Mutating an antibody Fv against a Nocardia copper-binding protein

The starting design is an antibody Fv that sits on several loops and an adjoining stretch of helix in its target, a copper-binding protein from Nocardia. Nothing here has been measured in an assay: the structures and the effects on binding are all computed predictions.

Target sequence: MTPRRGWGTKRQALTTLAALSALALAACSSGGGDPGAATDRESAITSSPGNSTQIAVSENEFSINIANPPSTAGAYTFVVENSGSVSHDLAIEGPGVESRRTPRIERGESGELAVDLEPGTYTLWCSVGNHRELGMSTEIIVS

Starting design: VH: QVQLVQSGAEVKKPGASVKVSCKASGYTFTDYIIHWVRQAPGQGLEWMGYIYPGPFDTKYNEKFRGKATMTSDTSASTAYMELSSLRSDDTAVYYCARFDLEIVAMDYWGQGTTVTVSS VL: DIVMTQSPSTLSASVGDRVTITCKASQDIKSFLAWYQQKPGKAPKLLISDASTLQSGVPSRFSGSGSGTEFTLTISSLQPDDFATYFCQQNLTGQGTFGQGTKLEIK

Here is the predicted structure of the unmutated complex.
């Protein structure tokens, strides 16, 4: 099995961008803080007071699956799992929400999108490539 | 190295059928769409349809619905296109092409299969 | 269905000329347009994806531009190796519709 050839040239292009990230590495290792950060793990891990309802979303090629969609107005966090083979995202538009979206979600990873929903119809879609036109678009109705 | 190798040239009589194969290598077959494209002698490229082997999804150009049948064998990393009830105007070169969903284009093509339909 | 119309159908030019081929879509396809080169007896080769992204190994004299309904492929200085037929293709829908092609002849 021969190794792929093209990945080396793409790393050259990313290396120029990574030069700025290397400065962040130095900031990360400034380490004047507590190595005792381990003690924080056992106390209040998810200290978000839970003012938003979490909505599980699963995406693959080419569907968006929401088992329990929002039905009433309120604060929500969409938790989007990419169970497919290519990258996806979740975009949403509707009353009070103008084209909000997750970052790109690589295969096997998750992303979150917090929004406040008003009564009305919301469109959700994947904005990666032509995935919307392939079937990654759905609506939810909030009352 | 990504490669699509198609079956060899076919000469058929009107009314017969032909099944063209497209064997993929060098990538995960079920992660990419395979399109079929025809080119009649001296003519341009005409999209026929696609198969997405992973989810087993197909889409046909309406012109070829009922004429072409696209299938795949994931264990053999091979896509197929069968043409039925062949006519002389089905004479063409038939290509398979891999579609990359990230760049939204056909990045690798098979070498083409010439199908000649004559009495 | 989306119709892709290329112009011109045939283009004659000399080595060193700047050549431009136009592709028009019957409706907005955003940037989902690809350009392919096909030499006689050969399969098409991808040159440009996403309207303007040059593929690895394609000479830098090739460039693409446009969005929406109007797109161009430019060869800045025509070389003998550029004799071919060029096709645009919309990829907004799953259908992958091609233009009718532009045959580039060198004189």
């Amino acid at each position: 099995m021969t190794p792929r050839r093209g990945w080396g040239t793409k790393r050259q292009a990313l290396t120029t961008l990574a030069a700025l990230s290397a400065l962040a590495l130095a900031a990360c290792s400034s380490g004047g803080g507590d190595p005792g950060a381990a003690t924080d793990r056992e106390s209040a891990i998810t200290s978000s007071p839970g003012n938003s309802t979490q909505i599980a979303v699963s995406e693959n090629e080419f569907s968006i699956n929401i088992a329990n969609p929002p039905s009433t107005a309120g604060a929500y966090t969409f938790v989007v799992e990419n169970s497919g083979s290519v990258s996806h995202d979740l975009a949403i538009e509707g009353p009070g929400v103008e084209s909000r979206r997750t970052p790109r979600i690589e295969r096997g990873e998750s992303g979150e999108l917090a929004v406040d929903l008003e009564p009305g119809t919301y469109t959700l879609w994947c904005s990666v490539g032509n995935h919307r036109e392939l079937g990654m678009s759905t609506e939810i109705i909030v009352s | 190295q990504v490669q699509l190798v198609q079956s060899g040239a076919e000469v058929k009589k009107p009314g017969a059928s032909v099944k063209v194969s497209c064997k993929a290598s060098g990538y995960t077959f079920t992660d990419y769409i395979i399109h079929w494209v025809r080119q009649a002698p001296g003519q341009g490229l005409e999209w026929m349809g696609y198969i997405y082997p992973g989810p087993f999804d197909t889409k046909y150009n309406e012109k070829f619905r009922g004429k072409a049948t696209m299938t795949s064998d994931t264990s053999a990393s091979t896509a197929y296109m069968e043409l039925s009830s062949l006519r002389s105007d089905d004479t063409a070169v038939y290509y398979c092409a891999r579609f990359d969903l990230e760049i939204v284009a056909m990045d690798y093509w098979g070498q083409g299969t010439t199908v000649t339909v004559s009495s | 269905d989306i119709v892709m119309t290329q112009s011109p159908s045939t283009l004659s030019a000399s080595v060193g000329d700047r050549v431009t081929i136009t592709c028009k879509a019957s409706q907005d396809i955003k940037s989902f347009l690809a350009w392919y080169q096909q030499k006689p007896g050969k399969a098409p080769k991808l040159l440009i994806s996403d309207a303007s992204t040059l593929q690895s190994g394609v000479p830098s004299r090739f460039s693409g531009s446009g969005s929406g309904t109007e797109f161009t492929l430019t060869i800045s200085s025509l070389q003998p190796d550029d004799f071919a037929t060029y096709f645009c293709q919309q990829n907004l829908t799953g259908q992958g519709t091609f233009g009718q092609g532009t045959k580039l002849e060198i004189k």

Binder residues carry the prefix VH or VL and are numbered sequentially along each chain, not by an antibody scheme. Residues without a prefix belong to the target.

In the starting model, VH Asp31 in CDR-H1 forms a hydrogen bond with Ser85 and a salt bridge with Arg107, while VH Tyr52 in CDR-H2 rests against Glu61 and Phe62. In CDR-H3, VH Leu101 lies on Phe62 and Val86, and VH Val104 lies on Gly129 and Asn130. Between them, VH Glu102 hydrogen-bonds to Ser87 and pairs with Arg104.

VL covers the helix and the loop leading into it. In CDR-L1, VL Lys30 forms a salt bridge with Glu133 and VL Phe32 sits over Gly129. In CDR-L3, the backbone of VL Asn91 hydrogen-bonds to Asn130 and VL Leu92 leans on Glu133. This design is the running best at the outset, and each new design is made from the running best and compared with it.

1. Is VL T93A likely to improve, impair or maintain binding? It is predicted to impair it, so the starting design stays. VL Thr93 in CDR-L3 only grazes Asn130, and the alanine variant cannot be placed reliably on the target. So slight a contact does not explain the loss. Alanine lacks threonine's hydroxyl and branching, so polarity or support for the loop's shape may matter here.

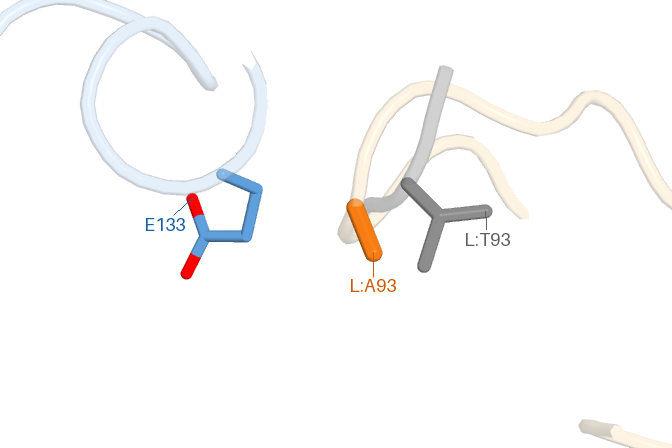
VL T93A is laid onto the earlier pose near Glu133, with the old side chain gray, the new one orange and target residues blue, as in all the close-ups. Dashes in these pictures mark polar contacts in a single prediction; only those that persist from model to model count as bonds in the text.

2. Would VH L101F + VL K30S count as an affinity-maturing change? No, predicted affinity erodes, and neither mutation is kept. VH Leu101 fits against the hydrophobic pair Phe62 and Val86, and VL Lys30 offsets the charge of Glu133. The variant has no dependable pose. A rigid phenyl ring may crowd the leucine's site, and serine is short and cannot form a salt bridge, but the two effects cannot be separated in this design.

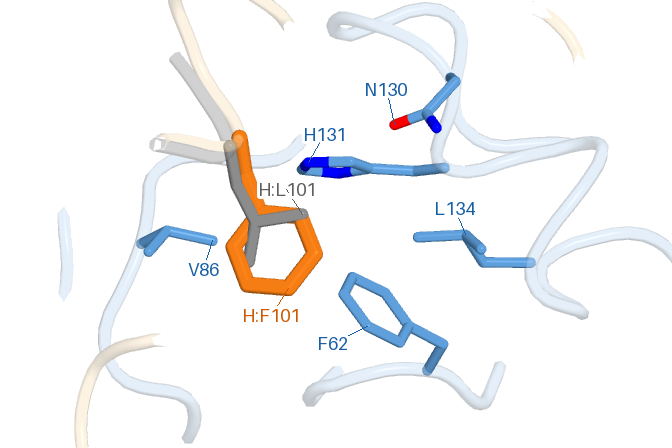
VH L101F is overlaid on the earlier pose among Phe62, Val86, Asn130, His131 and Leu134.

3. Does VH I33Y bring about stronger binding than that of the running best? No, modelled binding weakens, and isoleucine is retained. VH Ile33 in CDR-H1 lies just within reach of Phe62. Tyrosine could in principle stack with that ring, but the model finds no convincing placement for the variant. One possible reason is that the larger side chain disturbs the neighbouring binder loops.

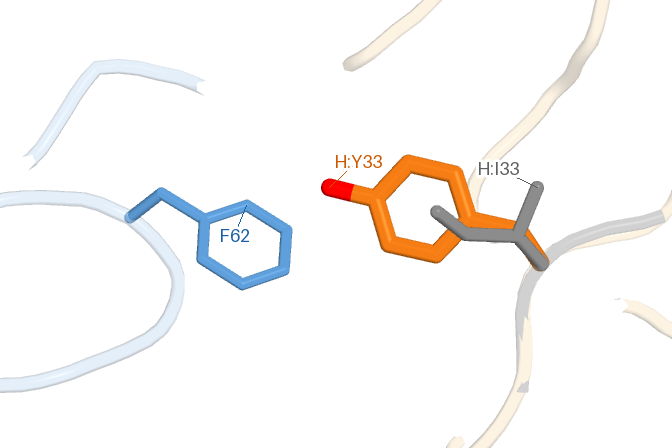
VH I33Y is shown beside Phe62, with the variant placed on the earlier pose.

4. Does VH G26W + VL T93M do anything to binding at all? Yes, it is predicted to weaken it, and the pair is dropped. VH Gly26 in CDR-H1 has no lasting contact with the target, and VL Thr93 only brushes Asn130. The variant's pose is too uncertain to show new contacts. Tryptophan may strain a turn that suits glycine, and methionine removes a hydroxyl as alanine does in design 1, so either mutation or both could be responsible.

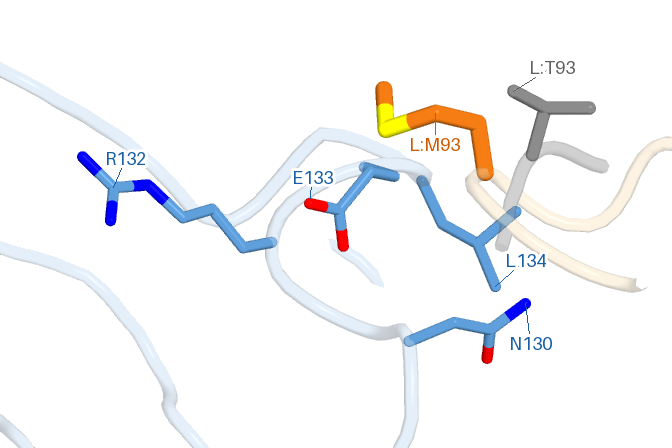
VL T93M is superimposed on the earlier pose near Asn130, Arg132, Glu133 and Leu134.

5. How would you characterise the binding outcome of VL F32Y? The prediction is impaired binding, so phenylalanine stays. VL Phe32 lies over Gly129, where the absence of a side chain lets a ring come close to the target's backbone. Tyrosine adds only a hydroxyl, yet the variant has no well-defined pose. That group may lack either room or a hydrogen-bonding partner.

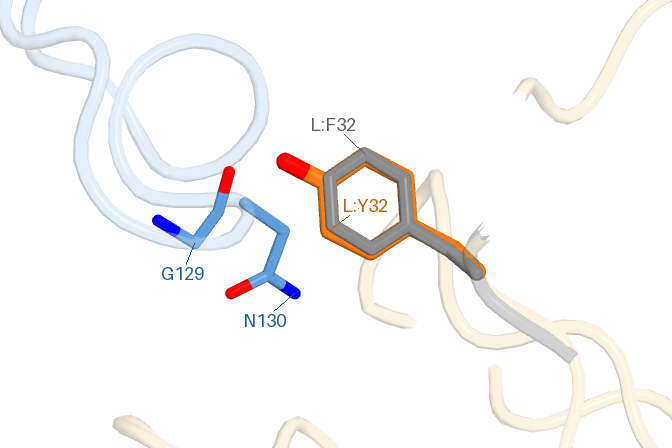
VL F32Y is laid onto the earlier pose next to Gly129 and Asn130.

6. Does VH D31Q make the Fv bind the target better? Yes, computed binding goes up, and this becomes the running best. The aspartate hydrogen-bonds to Ser85 and forms a salt bridge with Arg107. Glutamine gives up the charge pair, but lies against Ser85 and hydrogen-bonds to its backbone. Elsewhere, VH Glu102 gains contact with Val128 and VL Phe32 with Glu133. The longer, neutral side chain can both donate and accept hydrogen bonds, which may let the Fv settle more closely on this loop.

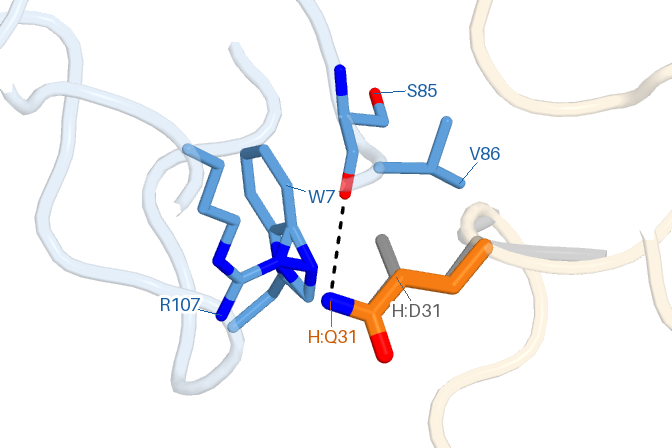
VH D31Q is shown with Trp7, Ser85, Val86 and Arg107, with the old binder laid onto the new pose.

7. Would you expect VL G94L to improve, impair or maintain binding? It is predicted to improve it, and the leucine is carried forward with VH Gln31. VL Gly94 in CDR-L3 makes only glancing contact with Asn130 and Leu134, whereas leucine reaches both Phe62 and Leu134. The gain plausibly comes from filling a gap beside two hydrophobic target side chains and shielding them from water.

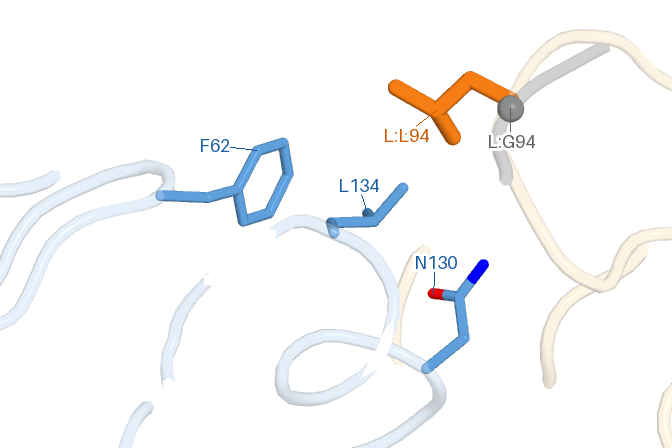
VL G94L appears with Phe62, Asn130 and Leu134, with the old binder overlaid on the new pose.

8. Would VH P55N + VH F56G be considered an affinity-maturing change? Yes, predicted affinity rises, and both mutations join the running best. In CDR-H2, VH Pro55 skims Glu61 and Ser85, and the asparagine skims only Glu61. Neither phenylalanine nor glycine at VH 56 holds a steady contact, so direct contacts do not explain the gain. The Fv shifts on the target, perhaps because asparagine and glycine allow a more relaxed turn, but neither mutation can be credited alone.

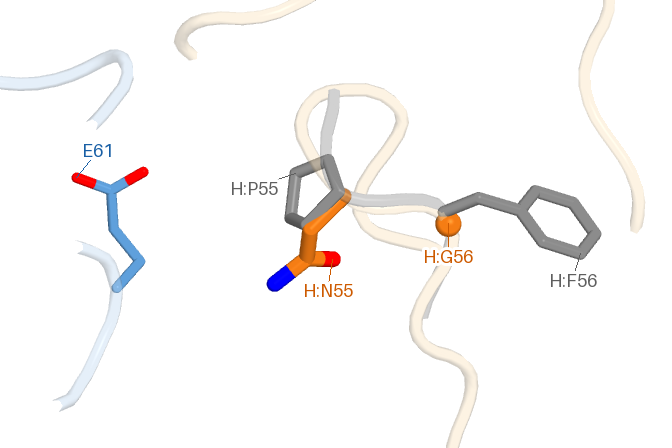
VH P55N + VH F56G is shown near Glu61, with the old binder placed on the new pose.

9. Does VL T93Q give stronger binding than the running best? No, predicted binding is about the same, and threonine stays. VL Thr93 now lightly touches Asn130 and Leu134. Glutamine lies against Glu133 and Leu134 and hydrogen-bonds to the Glu133 backbone, with a shift in pose. The added contacts may be offset by that shift or by the cost of ordering a flexible side chain. Taken with designs 1 and 4, this hints that the position suits polar residues, although the backgrounds differ.

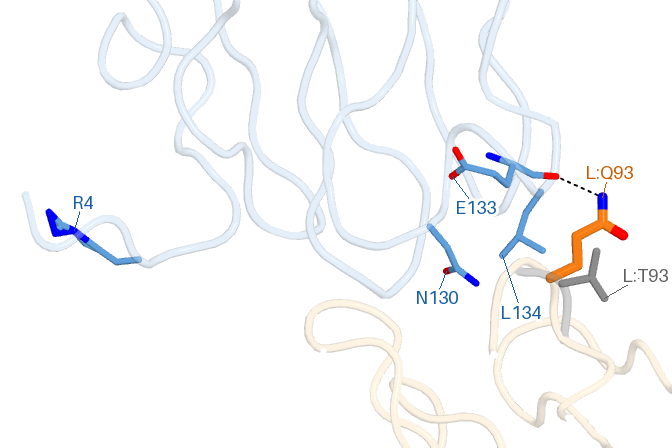
VL T93Q is shown with Arg4, Asn130, Glu133 and Leu134.

10. Does VL K30Y have any effect on binding? Yes, it weakens predicted binding greatly, and lysine is retained. Tyrosine cannot reproduce the salt bridge from VL Lys30 to Glu133, and the variant cannot be positioned with any certainty. Loss of the positive charge is a likely cause, possibly made worse by the bulky ring. The same reading fits design 2, which also removes this lysine.

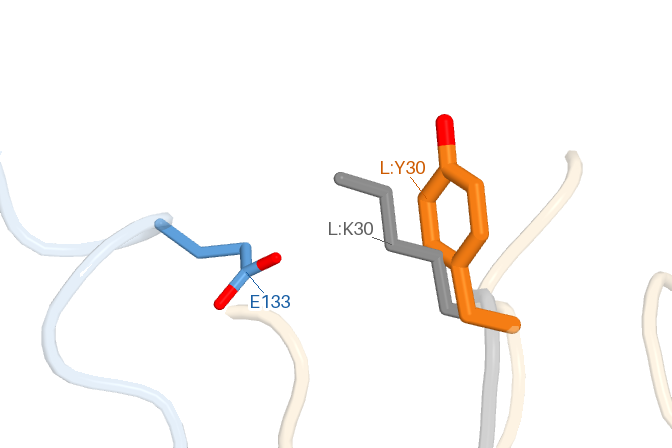
VL K30Y is overlaid on the earlier pose beside Glu133.

11. What is the binding outcome of VH Q31D in the current background? Modelled binding is impaired, so glutamine stays. VH Gln31 hydrogen-bonds to the Ser85 backbone and rests against Ser85 and Arg107. Aspartate trades these contacts for a salt bridge with Arg107. The pose moves, VH Tyr52 loses a hydrogen bond to Glu61, and VH Leu101 comes away from Val86. The charge pair appears to be worth less than the fit that glutamine supports.

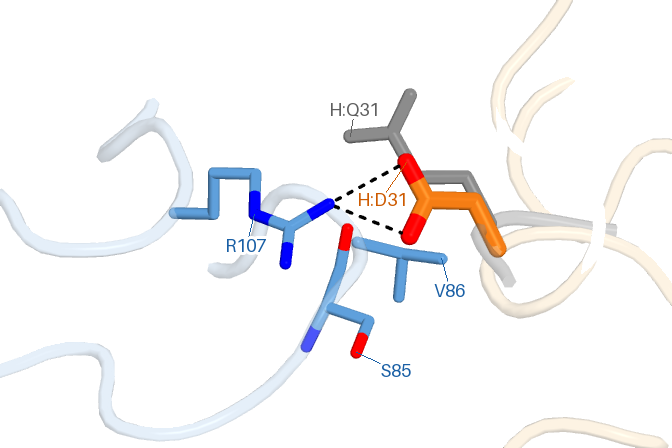
VH Q31D is shown with Ser85, Val86 and Arg107.

12. Does VH G54F make the Fv a better binder? Yes, binding is predicted to go up, and this design becomes the running best. VH Gly54 in CDR-H2 scarcely reaches Ser85, while phenylalanine lies across Gly84 and Ser85. The Fv resettles, and Ser85 gains hydrogen bonds with the VH Thr30 backbone and with VH Tyr52. As with VL Phe32 over Gly129, a target glycine seems to offer an open surface for a ring, and that contact may steady the polar ones nearby.

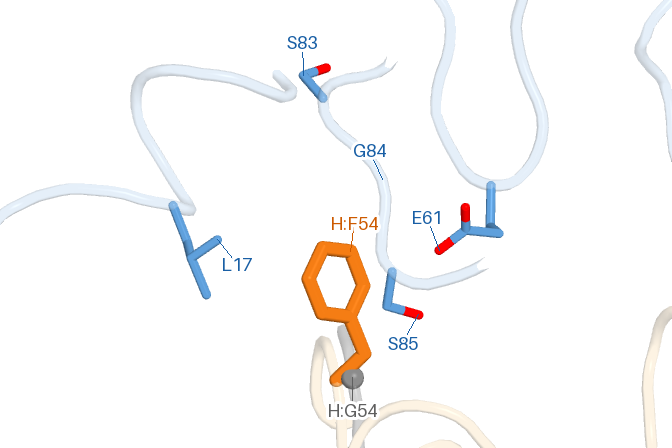
VH G54F appears with Leu17, Glu61, Ser83, Gly84 and Ser85, with the old binder laid onto the new pose.

13. With VH Phe54 in place, is VH Q31D likely to improve, impair or maintain binding? It is again predicted to impair it, and glutamine is kept. This time aspartate stays against Ser85 while forming its salt bridge with Arg107. However, glutamine's hydrogen bond to the Ser85 backbone is lost, as is the one between the VH Thr30 backbone and Ser85. Glutamine's advantage across three backgrounds suggests that engaging the loop's backbone matters more here than matching the arginine's charge.

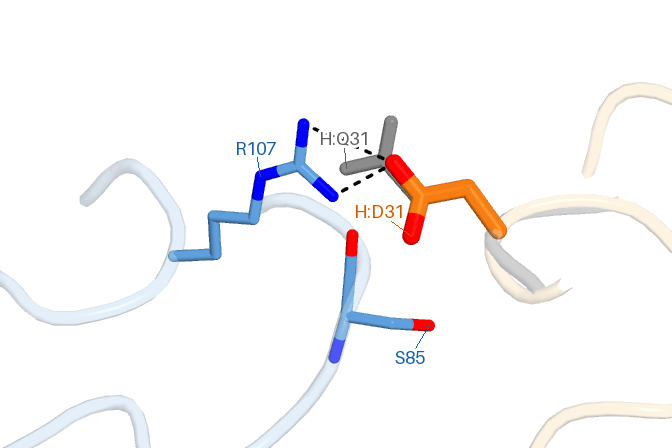
VH Q31D is shown beside Ser85 and Arg107, with the old binder superimposed on the new pose.

14. Would VH E102F mature affinity? No, predicted affinity falls steeply, and the running best is unchanged. VH Glu102 hydrogen-bonds to both the backbone and side chain of Ser87, pairs with Arg104 and rests on Val128. No trustworthy pose emerges for the variant. Phenylalanine can supply neither the hydrogen bonds nor the charge, so it probably leaves these polar target groups without a partner.

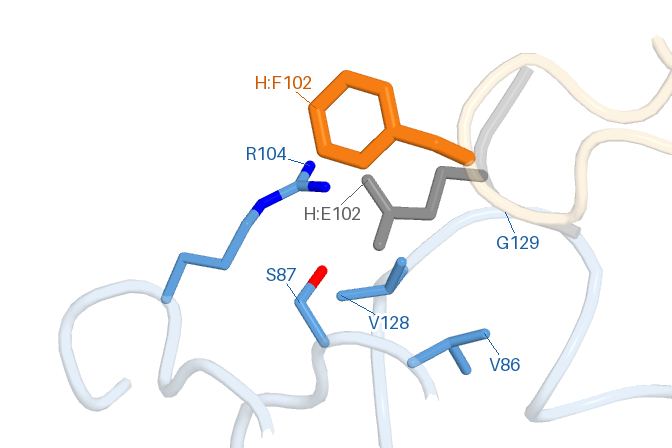
VH E102F is laid onto the earlier pose among Val86, Ser87, Arg104, Val128 and Gly129.

15. Does VH Y52K bring about stronger binding than that of the running best? No, computed binding is far weaker, and tyrosine stays. VH Tyr52 lies against Glu61 and hydrogen-bonds to both Glu61 and Ser85. Lysine forms no salt bridge with Glu61 and merely grazes Phe62. VH Phe54 gains contact with Glu61, but VH Thr30 and VH Gln31 lose their hold on Ser85. The tyrosine thus seems to brace two target loops in a way that a flexible, charged side chain cannot.

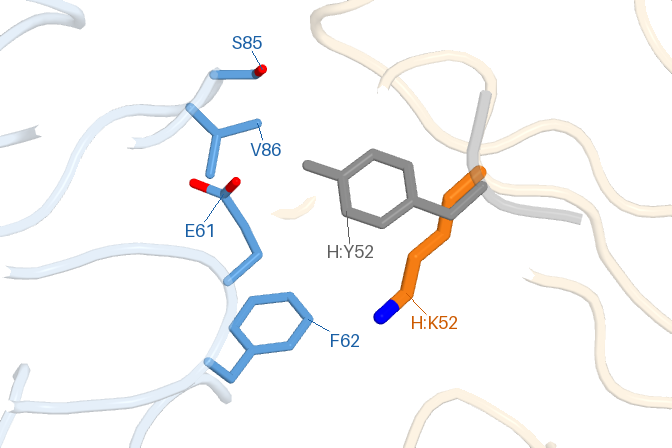
VH Y52K is shown with Glu61, Phe62, Ser85 and Val86.

The best design overall is design 12, which carries VH D31Q + VH G54F + VH P55N + VH F56G + VL G94L. It is predicted to bind far better than the starting design, and its interface is modelled with confidence.

Final design: VH: QVQLVQSGAEVKKPGASVKVSCKASGYTFTQYIIHWVRQAPGQGLEWMGYIYPFNGDTKYNEKFRGKATMTSDTSASTAYMELSSLRSDDTAVYYCARFDLEIVAMDYWGQGTTVTVSS VL: DIVMTQSPSTLSASVGDRVTITCKASQDIKSFLAWYQQKPGKAPKLLISDASTLQSGVPSRFSGSGSGTEFTLTISSLQPDDFATYFCQQNLTLQGTFGQGTKLEIK

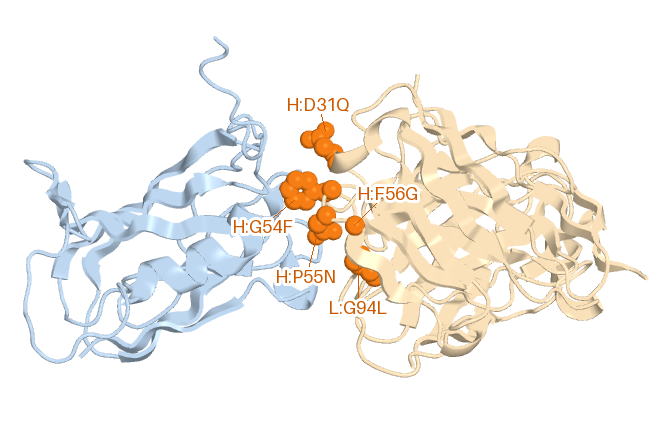
The whole final complex is shown with the target pale blue, the binder pale orange and the side chains that differ from the start as orange spheres.

The predictions favor a binder that closely follows the target loop from Gly84 to Ser87. That means glutamine at VH 31 to reach the Ser85 backbone, tyrosine at VH 52 to link Glu61 with Ser85, and a phenyl ring at VH 54 over Gly84, supported by the VH Thr30 backbone. Asparagine and glycine at VH 55 and 56 are favored as a pair, despite making little contact.

The models also favor two charged anchors: glutamate at VH 102 for Ser87 and Arg104, and lysine at VL 30 for Glu133. Nonpolar side chains cover much of the rest, with VH Leu101 on Phe62 and Val86, VH Val104 and VL Phe32 on Gly129 and Asn130, and VL Leu94 on Leu134. The backbones of VH Leu101 and VL Asn91 add hydrogen bonds to His131 and Asn130, respectively.

The predictions argue most strongly against replacing either charged anchor with an aromatic residue, or VH Tyr52 with lysine. They also disfavor aspartate at VH 31, tyrosine at VH 33 or VL 32, and alanine at VL 93, where threonine and glutamine do about equally well.